The target is a helix-turn-helix domain protein from Clostridioides, or possibly one domain of it, and the binder is a nanobody, numbered sequentially along its chain.

Target sequence: MENIKDESVLKTLREALGLNQSELANILKMTPSAISKIEKNGKPLSDRISSQLSKEFGVREEWLKNKEGKMFADSSDDDLVAEIAANIINSDDKFMKNVIIAFNKLTEDQRNFLINFMKELDK

Starting nanobody: QVQLAESGGGLVQPGGSLRLSCSASGGRLGGTYSGWYRQAPGKQRELVASISASGGGSTNYADSVKGRFTISRDNVEKRVYLEMNNLKPEDTAVYYCNALIRSKFYWGQGTQVTVSS

Modelled complex:
């Protein structure tokens, strides 16, 4: 019976979070039996449940729909920039430190010149 | 390396209060999901409280702790707290925090809370 069905997206997410059915049910304001039923029935998650999971955990709705891509969204550009800056400092990369400092010293006119220059090269 | 750490556990008499704190090293507790869970000896782990990833940070509580426990997040979102009031012997357990940090889910090591006369 149970050996012939694909594992539900909800079960996959719940196990990745390290939660049992009762814990997930409490978070979603559902019963443990309702969670179990959804995990076994093979139907796509309702829009309500998908939205709630995204709101609660930050899981990507595209992943919930078809298990495509990463389960959770990547860090924002701000987080990525912070990580890169930390790596530059930790490696003592003097070239990149100097590049960042120099670009930070550009006036608005100098920055706009570089932006426009780069656009002209693309033409 | 991200690691979560709980603090504030201990021994307290029935009716007493404790505040648990969760912090991260090697990462930052942000505006993402965080939760408190507990496990008593011989029992299954259960949710105590959680705070959602959404910007408003909506909260959930187990029925057994509603009105007694409060989960909160600090202003710079570097710590998550569990305020526990009117503690009862059945609240005795190891308390764990968890959180989603940079697209990975982490669990702490746990802190013991004992409510005993």
């Amino acid at each position: 019976m149970e050996n012939i069905k694909d594992e539900s997206v909800l079960k996959t997410l719940r196990e990745a979070l390290g939660l049992n059915q009762s814990e997930l049910a409490n978070i979603l304001k559902m019963t443990p039996s309702a969670i179990s039923k959804i995990e076994k029935n093979g139907k796509p998650l309702s829009d309500r449940i998908s939205s709630q999971l995204s709101k609660e955990f930050g899981v990507r709705e595209e992943w919930l729909k078809n298990k495509e891509g990463k389960m959770f969204a990547d860090s924002s550009d701000d987080d990525l920039v912070a990580e890169i800056a930390a790596n530059i400092i930790n490696s003592d990369d003097k070239f990149m430190k100097n590049v960042i400092i120099a670009f930070n010293k550009l006036t608005e006119d100098q920055r706009n010149f570089l932006i426009n220059f780069m656009k002209e090269l693309d033409k | 390396q991200v690691q979560l750490a709980e603090s504030g556990g201990g021994l307290v008499q029935p009716g007493g209060s404790l505040r648990l704190s969760c912090s991260a090293s090697g990462g930052r507790l942000g505006g993402t999901y965080s939760g408190w869970y507990r496990q008593a000896p011989g029992k299954q782990r259960e949710l105590v409280a959680s705070i959602s990833a959404s910007g408003g940070g909506s909260t959930n509580y187990a029925d057994s702790v509603k009105g007694r426990f409060t989960i909160s997040r600090d202003n710079v979102e570097k710590r998550v707290y569990l305020e526990m009031n009117n503690l009862k012997p059945e609240d005795t357990a190891v308390y764990y925090c968890n959180a989603l940090i940079r697209s990975k889910f982490y669990w702490g090591q746990g802190t013991q809370v004992t409510v005993s006369s």

The starting design leans heavily on its framework. Its Y37 and W107 rest against target L19, its L47 against target N26 and I27, and its R45 forms a salt bridge with target E23. From the binding loops, Y33 (CDR1) meets target I27 and F57, S52 (CDR2) meets target E56, and L100 and F105 (CDR3) meet target F72 and L17, respectively.

All structures and binding effects here are computed, not measured, and may be mistaken. Each candidate edits the nanobody and is compared with the current lead, initially the starting design.

## Candidate 1: S52G

The edit removes the CDR2 serine side chain that lies against target E56. It is predicted to be neutral and is not kept. Glycine only grazes E56, but binder S58 gains hydrogen bonds to that residue, which may compensate.

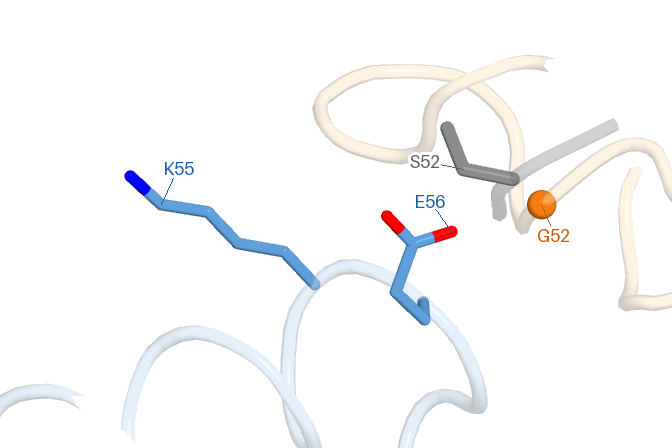
S52G near target K55 and E56, with the old side chain gray, the new one orange and target residues blue. Dashes in these pictures mark polar contacts in a single prediction; the discussion ignores those that don't recur across predictions.

## Candidate 2: Y33R/S58F/F105N

Binder Y33 contacts target I27 and F57, S58 in CDR2 brushes target E56, and F105 covers target L17. Computed binding goes down, and no reliable pose emerges. Putting charged or polar groups against hydrophobic partners is a plausible cause, though the three edits cannot be separated.

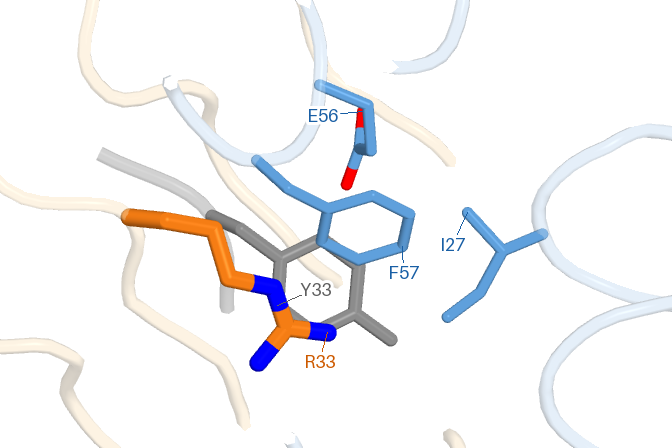
Y33R with target I27, E56 and F57.

## Candidate 3: Y33I

Here the tyrosine against target I27 and F57 alone changes, becoming a smaller, branched hydrophobic residue. The edit is predicted to be strongly deleterious, and the binder cannot be placed with confidence. Hydrophobicity alone seems insufficient: the position probably needs the reach and flat face of the ring.

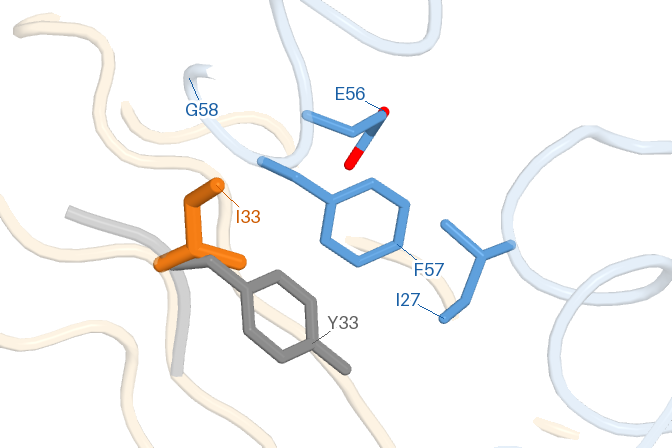
Y33I laid onto the earlier pose, with target I27 and F57.

## Candidate 4: A53G/S58N/F105N

In CDR2, A53 lightly touches the target from K55 to G58, and S58 skims target E56; F105 sits on target L17. The candidate underperforms in silico and has no dependable pose. It shares F105N with candidate 2, which casts suspicion on asparagine beside the target's leucine without proving the case.

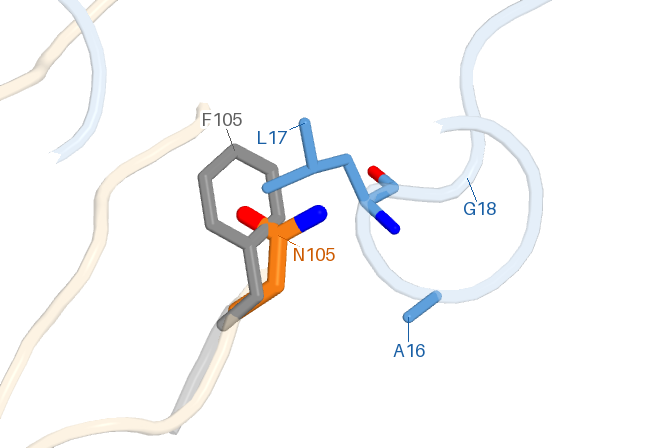
F105N laid onto the earlier pose, with target A16, L17 and G18.

## Candidate 5: Y33L/S52N/S103K

These edits replace the ring against target I27 and F57, the serine against target E56, and a CDR3 serine just within reach of target F72, A73 and D74. Computed binding falls, and the pose is again uncertain. Given candidate 3, losing the ring could be enough to explain this.

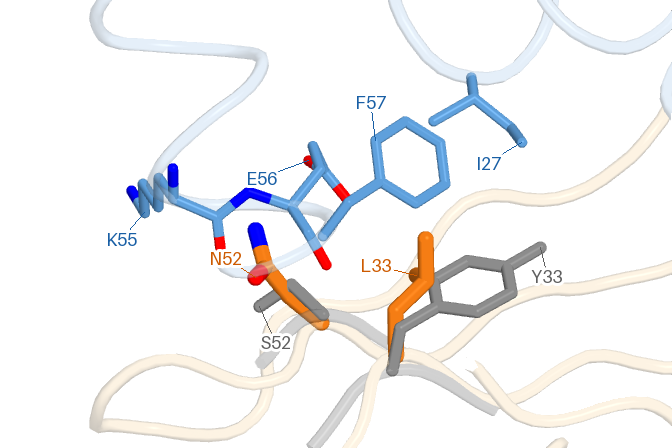
Y33L and S52N laid onto the earlier pose, with target I27, E56 and F57.

## Candidate 6: S50G/L100V/F105G

Three side chains shrink: S50 in CDR2, which grazes target I27; L100, on target F72; and F105, on target L17. The combination is predicted to be neutral, so the lead stays. The pose shifts, valine still reaches F72, and binder G105 makes a backbone hydrogen bond with target A16, while several framework contacts disappear. Gains and losses appear to cancel, so a ring at 105 is not indispensable.

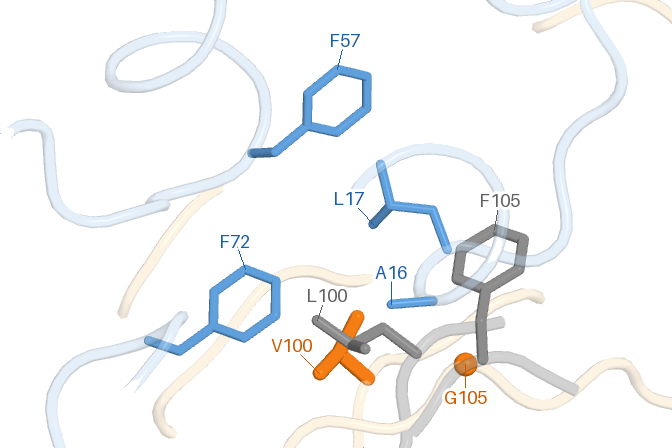
L100V and F105G with target A16, L17 and F72.

## Candidate 7: G30Y/T32R/R102G

Neither G30 nor T32 in CDR1 has a steady partner, and R102 in CDR3 only skims target S75. Computed binding goes up, and this becomes the current lead. Binder R32 forms a salt bridge with target D79 and a hydrogen bond to the backbone of target A73, while binder R28 pairs with target E83. Positive charge probably suits this acidic stretch, although no edit is tested alone. The new Y30 has no steady contact in this model.

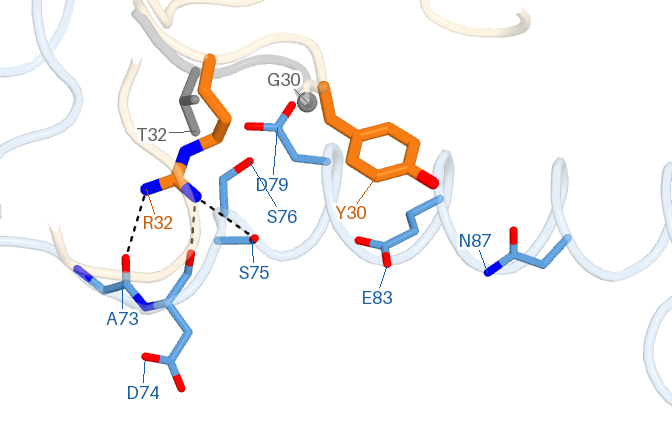
T32R and G30Y with target A73, D79 and E83, the old binder laid onto the new pose.

## Candidate 8: S58N

In the current lead, binder S58 has no lasting contact with the target. Computed binding is essentially unchanged, and the edit is dropped. Asparagine finds no partner either, as expected for a position now outside the interface.

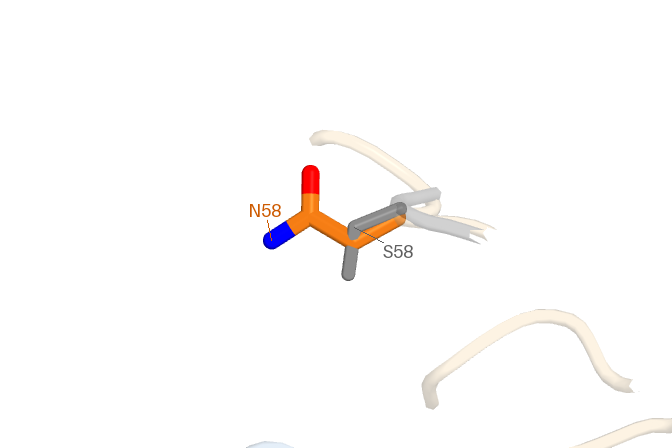
S58N, the old binder laid onto the new pose, with no target residue close enough to draw.

## Candidate 9: G31I/A53G/F105I

Binder G31 in CDR1 brushes target D79. A53 makes backbone hydrogen bonds with target K55 and E56 and leans on F57, while F105 touches target L17 and F72. The candidate outperforms the lead in silico and replaces it.

The pose shifts. Binder I31 has no steady partner, G53 keeps the bond to target E56, and I105 stays on target F72. Binder Y30 now lies against target S75 and L80, and R32 against target F57, though R28 loses its salt bridge. The gain may come from this reseating of CDR1 and cannot be assigned to one edit.

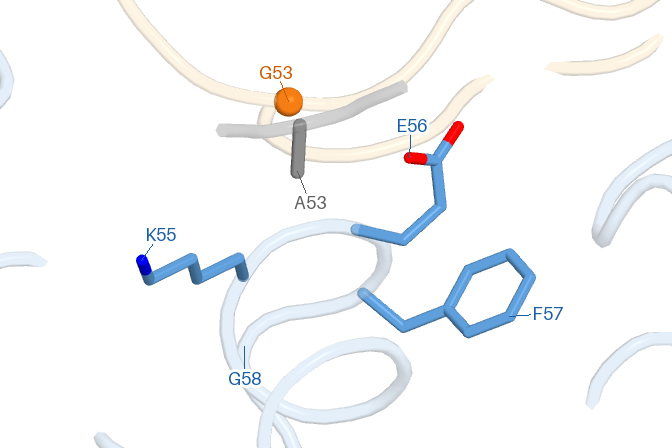
A53G beside target K55, E56 and F57.

## Candidate 10: Y30F/L100Y/I105V

Binder Y30 rests on target S75, D79, L80 and E83, while L100 and I105 share target F72. Computed binding drops sharply, and the binder adopts a different pose. Its F30 moves to target L80, E83 and I84, Y100 spans target M71 and F72, and V105 turns to target A16 and L17. The lost hydroxyl or the extra bulk at 100 could each be responsible.

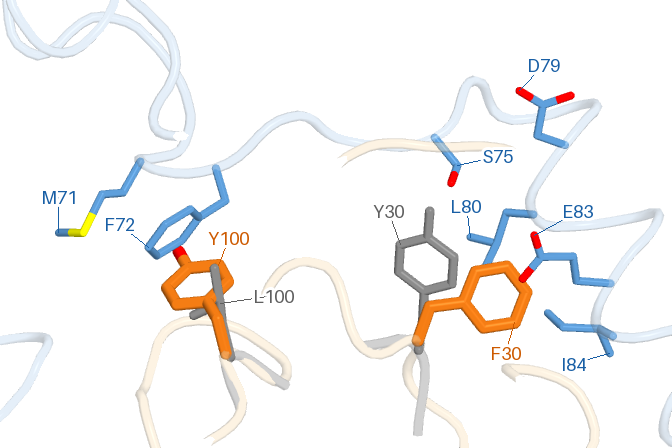
Y30F and L100Y with target F72, L80 and E83, the old binder laid onto the new pose.

## Candidate 11: R28L/Y33I/G56N

Binder R28 in CDR1 now has no steady partner, Y33 sits on target L17 and F57, and G56 in CDR2 grazes target E83 and A86. The set is predicted to be strongly deleterious. Binder I33 retains only target F57, L28 and N56 find no partners, and the shifted pose loses the salt bridge from binder R32 to target D79. As in candidate 3, isoleucine seems a poor substitute for the ring.

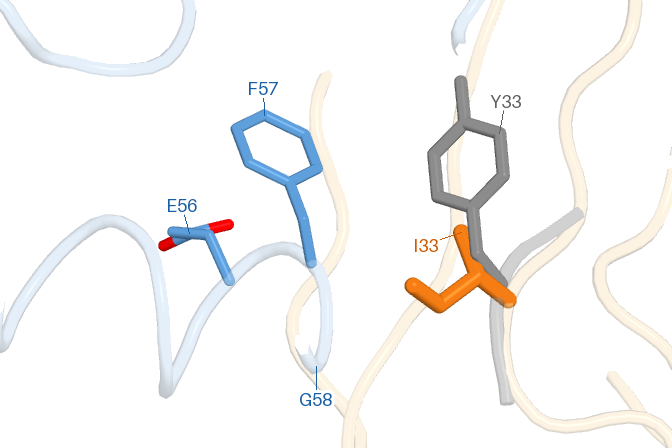
Y33I with target E56 and F57, the old binder laid onto the new pose.

## Candidate 12: L29G

This CDR1 leucine makes no steady contact with the target. The edit is predicted to be beneficial and joins the current lead. Glycine itself only brushes target S75, but the neighboring Y30 trades target D79 and E83 for S76 and D77, hydrogen bonding to the latter. A more flexible backbone probably lets the tyrosine settle, showing how a residue can matter through its neighbor.

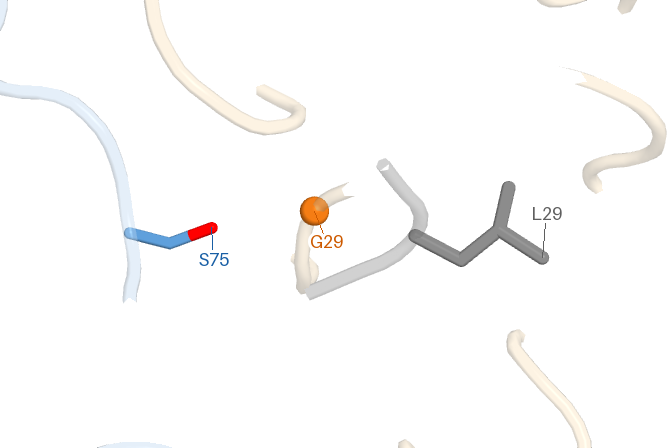
L29G near target S75, the old binder laid onto the new pose.

## Candidate 13: S52K

Binder S52 lies against target E56 and hydrogen bonds to it; lysine brings length and a charge opposite to the glutamate's. Computed binding goes down steeply. The lysine touches target K55 and E56 but forms no salt bridge, and binder Y30 loses its hydrogen bonds. Since glycine was tolerated earlier, excess size or repulsion from K55 is the likely problem.

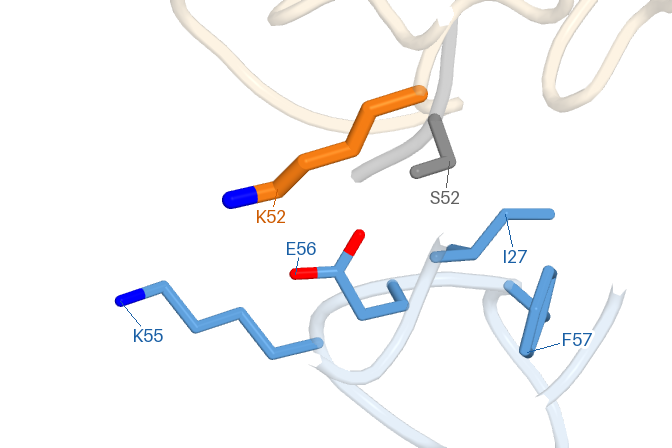
S52K with target K55, E56 and F57.

## Candidate 14: N98L

At the base of CDR3, N98 hydrogen bonds to the backbone of target L17. The leucine variant underperforms by a wide margin in silico. Leucine cannot make that bond and finds no other steady contact; the pose shifts, and binder R32 loses its salt bridge to target D79. The asparagine probably helps hold the whole binder in register.

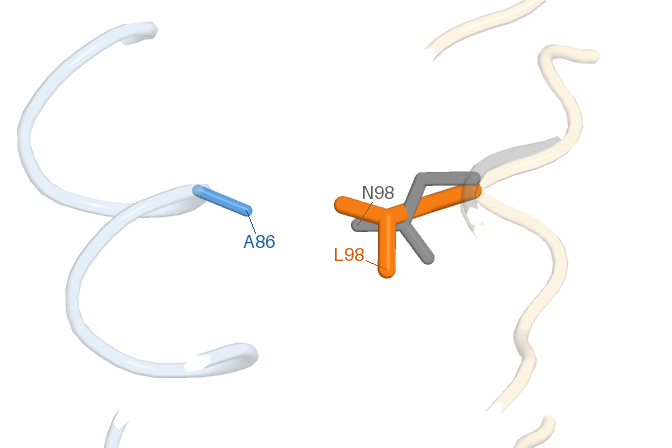
N98L with target A86, the old binder laid onto the new pose.

## Candidate 15: L100W

The CDR3 leucine on target F72 becomes the largest aromatic residue. This edit is predicted to be highly deleterious. Tryptophan reaches target F57, G58 and V59 as well as F72, yet binder Y30 loses its hydrogen bonds to target S75 and D77. Together with the valine and tyrosine variants, this suggests that bulk here disturbs more valuable contacts elsewhere.

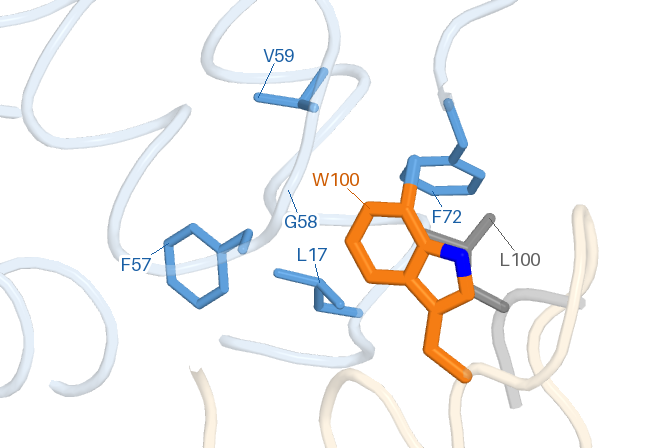
L100W with target F57, G58, V59 and F72.

## Candidate 16: S52N/S103G/I105L

Binder S52 hydrogen bonds to target E56, S103 touches target F72 and hydrogen bonds to D74, and I105 spans target A16, L17 and F72. Computed binding declines. Asparagine preserves the bond to E56, but glycine gives up D74 and leucine retains only L17. The thinner CDR3 contact is a reasonable explanation, though neither edit there is isolated.

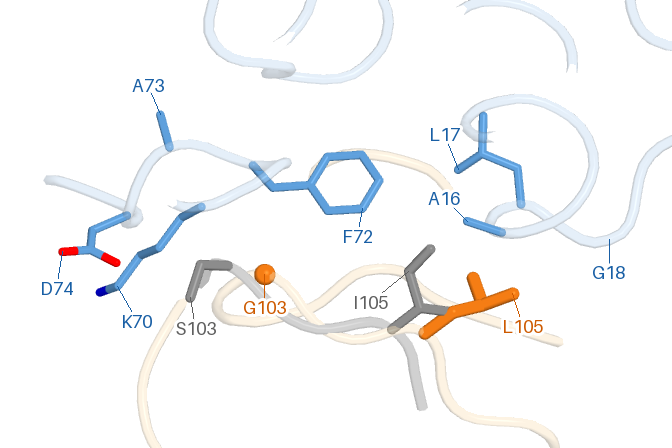
I105L and S103G with target L17, F72 and D74.

## Candidate 17: Y30I/Y33L/G56L

Binder Y30 hydrogen bonds to target S75 and D77 and lies against S76 and L80. Y33 covers target L17 and F57, and G56 grazes target E83 and A86. The candidate underperforms severely in silico. Of these partners only F57 remains, touched by binder L33. Binder I30 moves to target D79, which loses its salt bridge with binder R32. Removing both rings probably weakens two anchors at once.

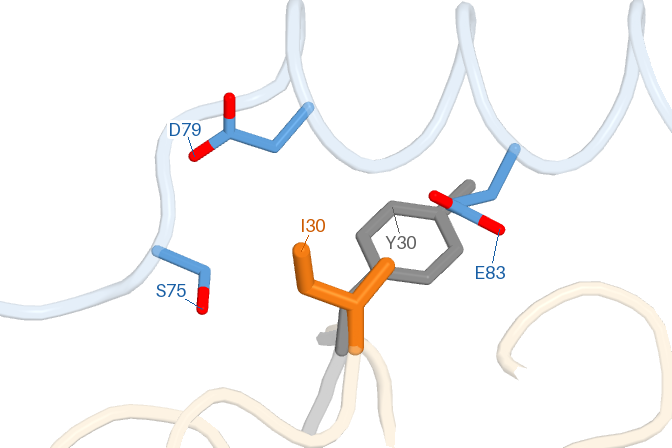
Y30I with target S75, D79 and E83, the old binder laid onto the new pose.

## Candidate 18: Y30G

This edit alone removes the tyrosine that meets target S75, S76, D77 and L80. Computed binding goes down. Glycine keeps just a faint contact with S75, and binder I105 slips off target A16. Tested in isolation, the tyrosine side chain thus appears to make a real contribution.

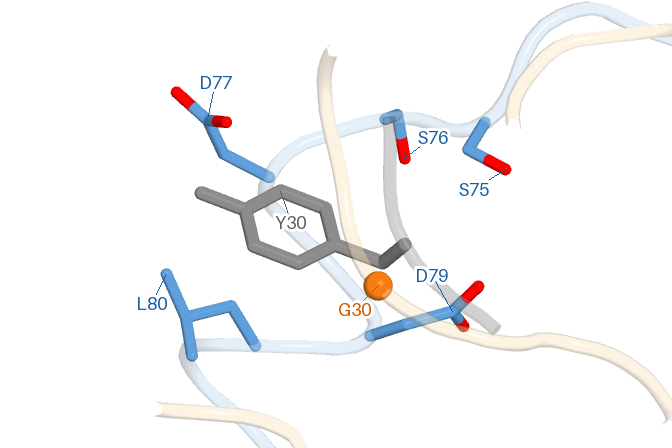
Y30G with target S75, S76, D77 and L80.

## What the predictions favor

The best design is candidate 12, which carries L29G/G30Y/G31I/T32R/A53G/R102G/F105I. Its computed binding is far above that of the start, and its interface is modelled with confidence.

Final nanobody: QVQLAESGGGLVQPGGSLRLSCSASGGRGYIRYSGWYRQAPGKQRELVASISGSGGGSTNYADSVKGRFTISRDNVEKRVYLEMNNLKPEDTAVYYCNALIGSKIYWGQGTQVTVSS

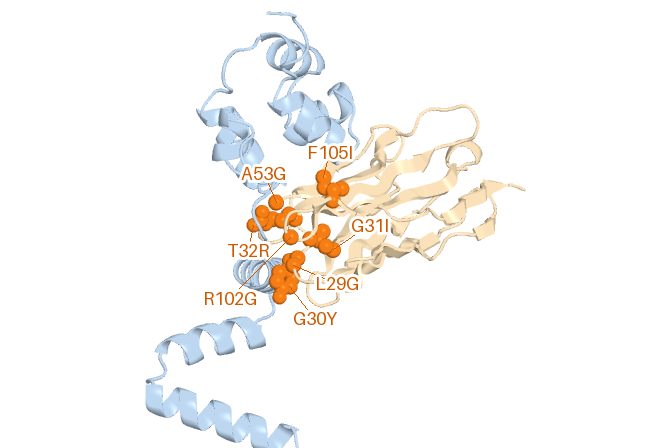
The final complex, with the target pale blue, the binder pale orange and side chains that differ from the start as orange spheres.

On the target's hydrophobic surface of L17, F57 and F72, the predictions favor a binder with tyrosine at 33 and moderate aliphatic side chains, leucine at 100 and isoleucine at 105. Along the acidic stretch from target D74 to D79, they favor tyrosine at binder position 30, glycine before it, arginine at 32 and serine at 103, although the last two are never tested alone. Binder position 98 needs its asparagine to bond with the target's L17 backbone, and 52 suits a small residue beside target E56. The framework adds contacts that no edit probes, including binder L47 on target L19 and I27, and binder R73 paired with target E83.

The changes to avoid are replacing either CDR1 tyrosine, putting large rings at 100, placing lysine at 52 and making 98 hydrophobic. Against this target, an added contact is unlikely to raise predicted binding if it unseats the CDR1 loop.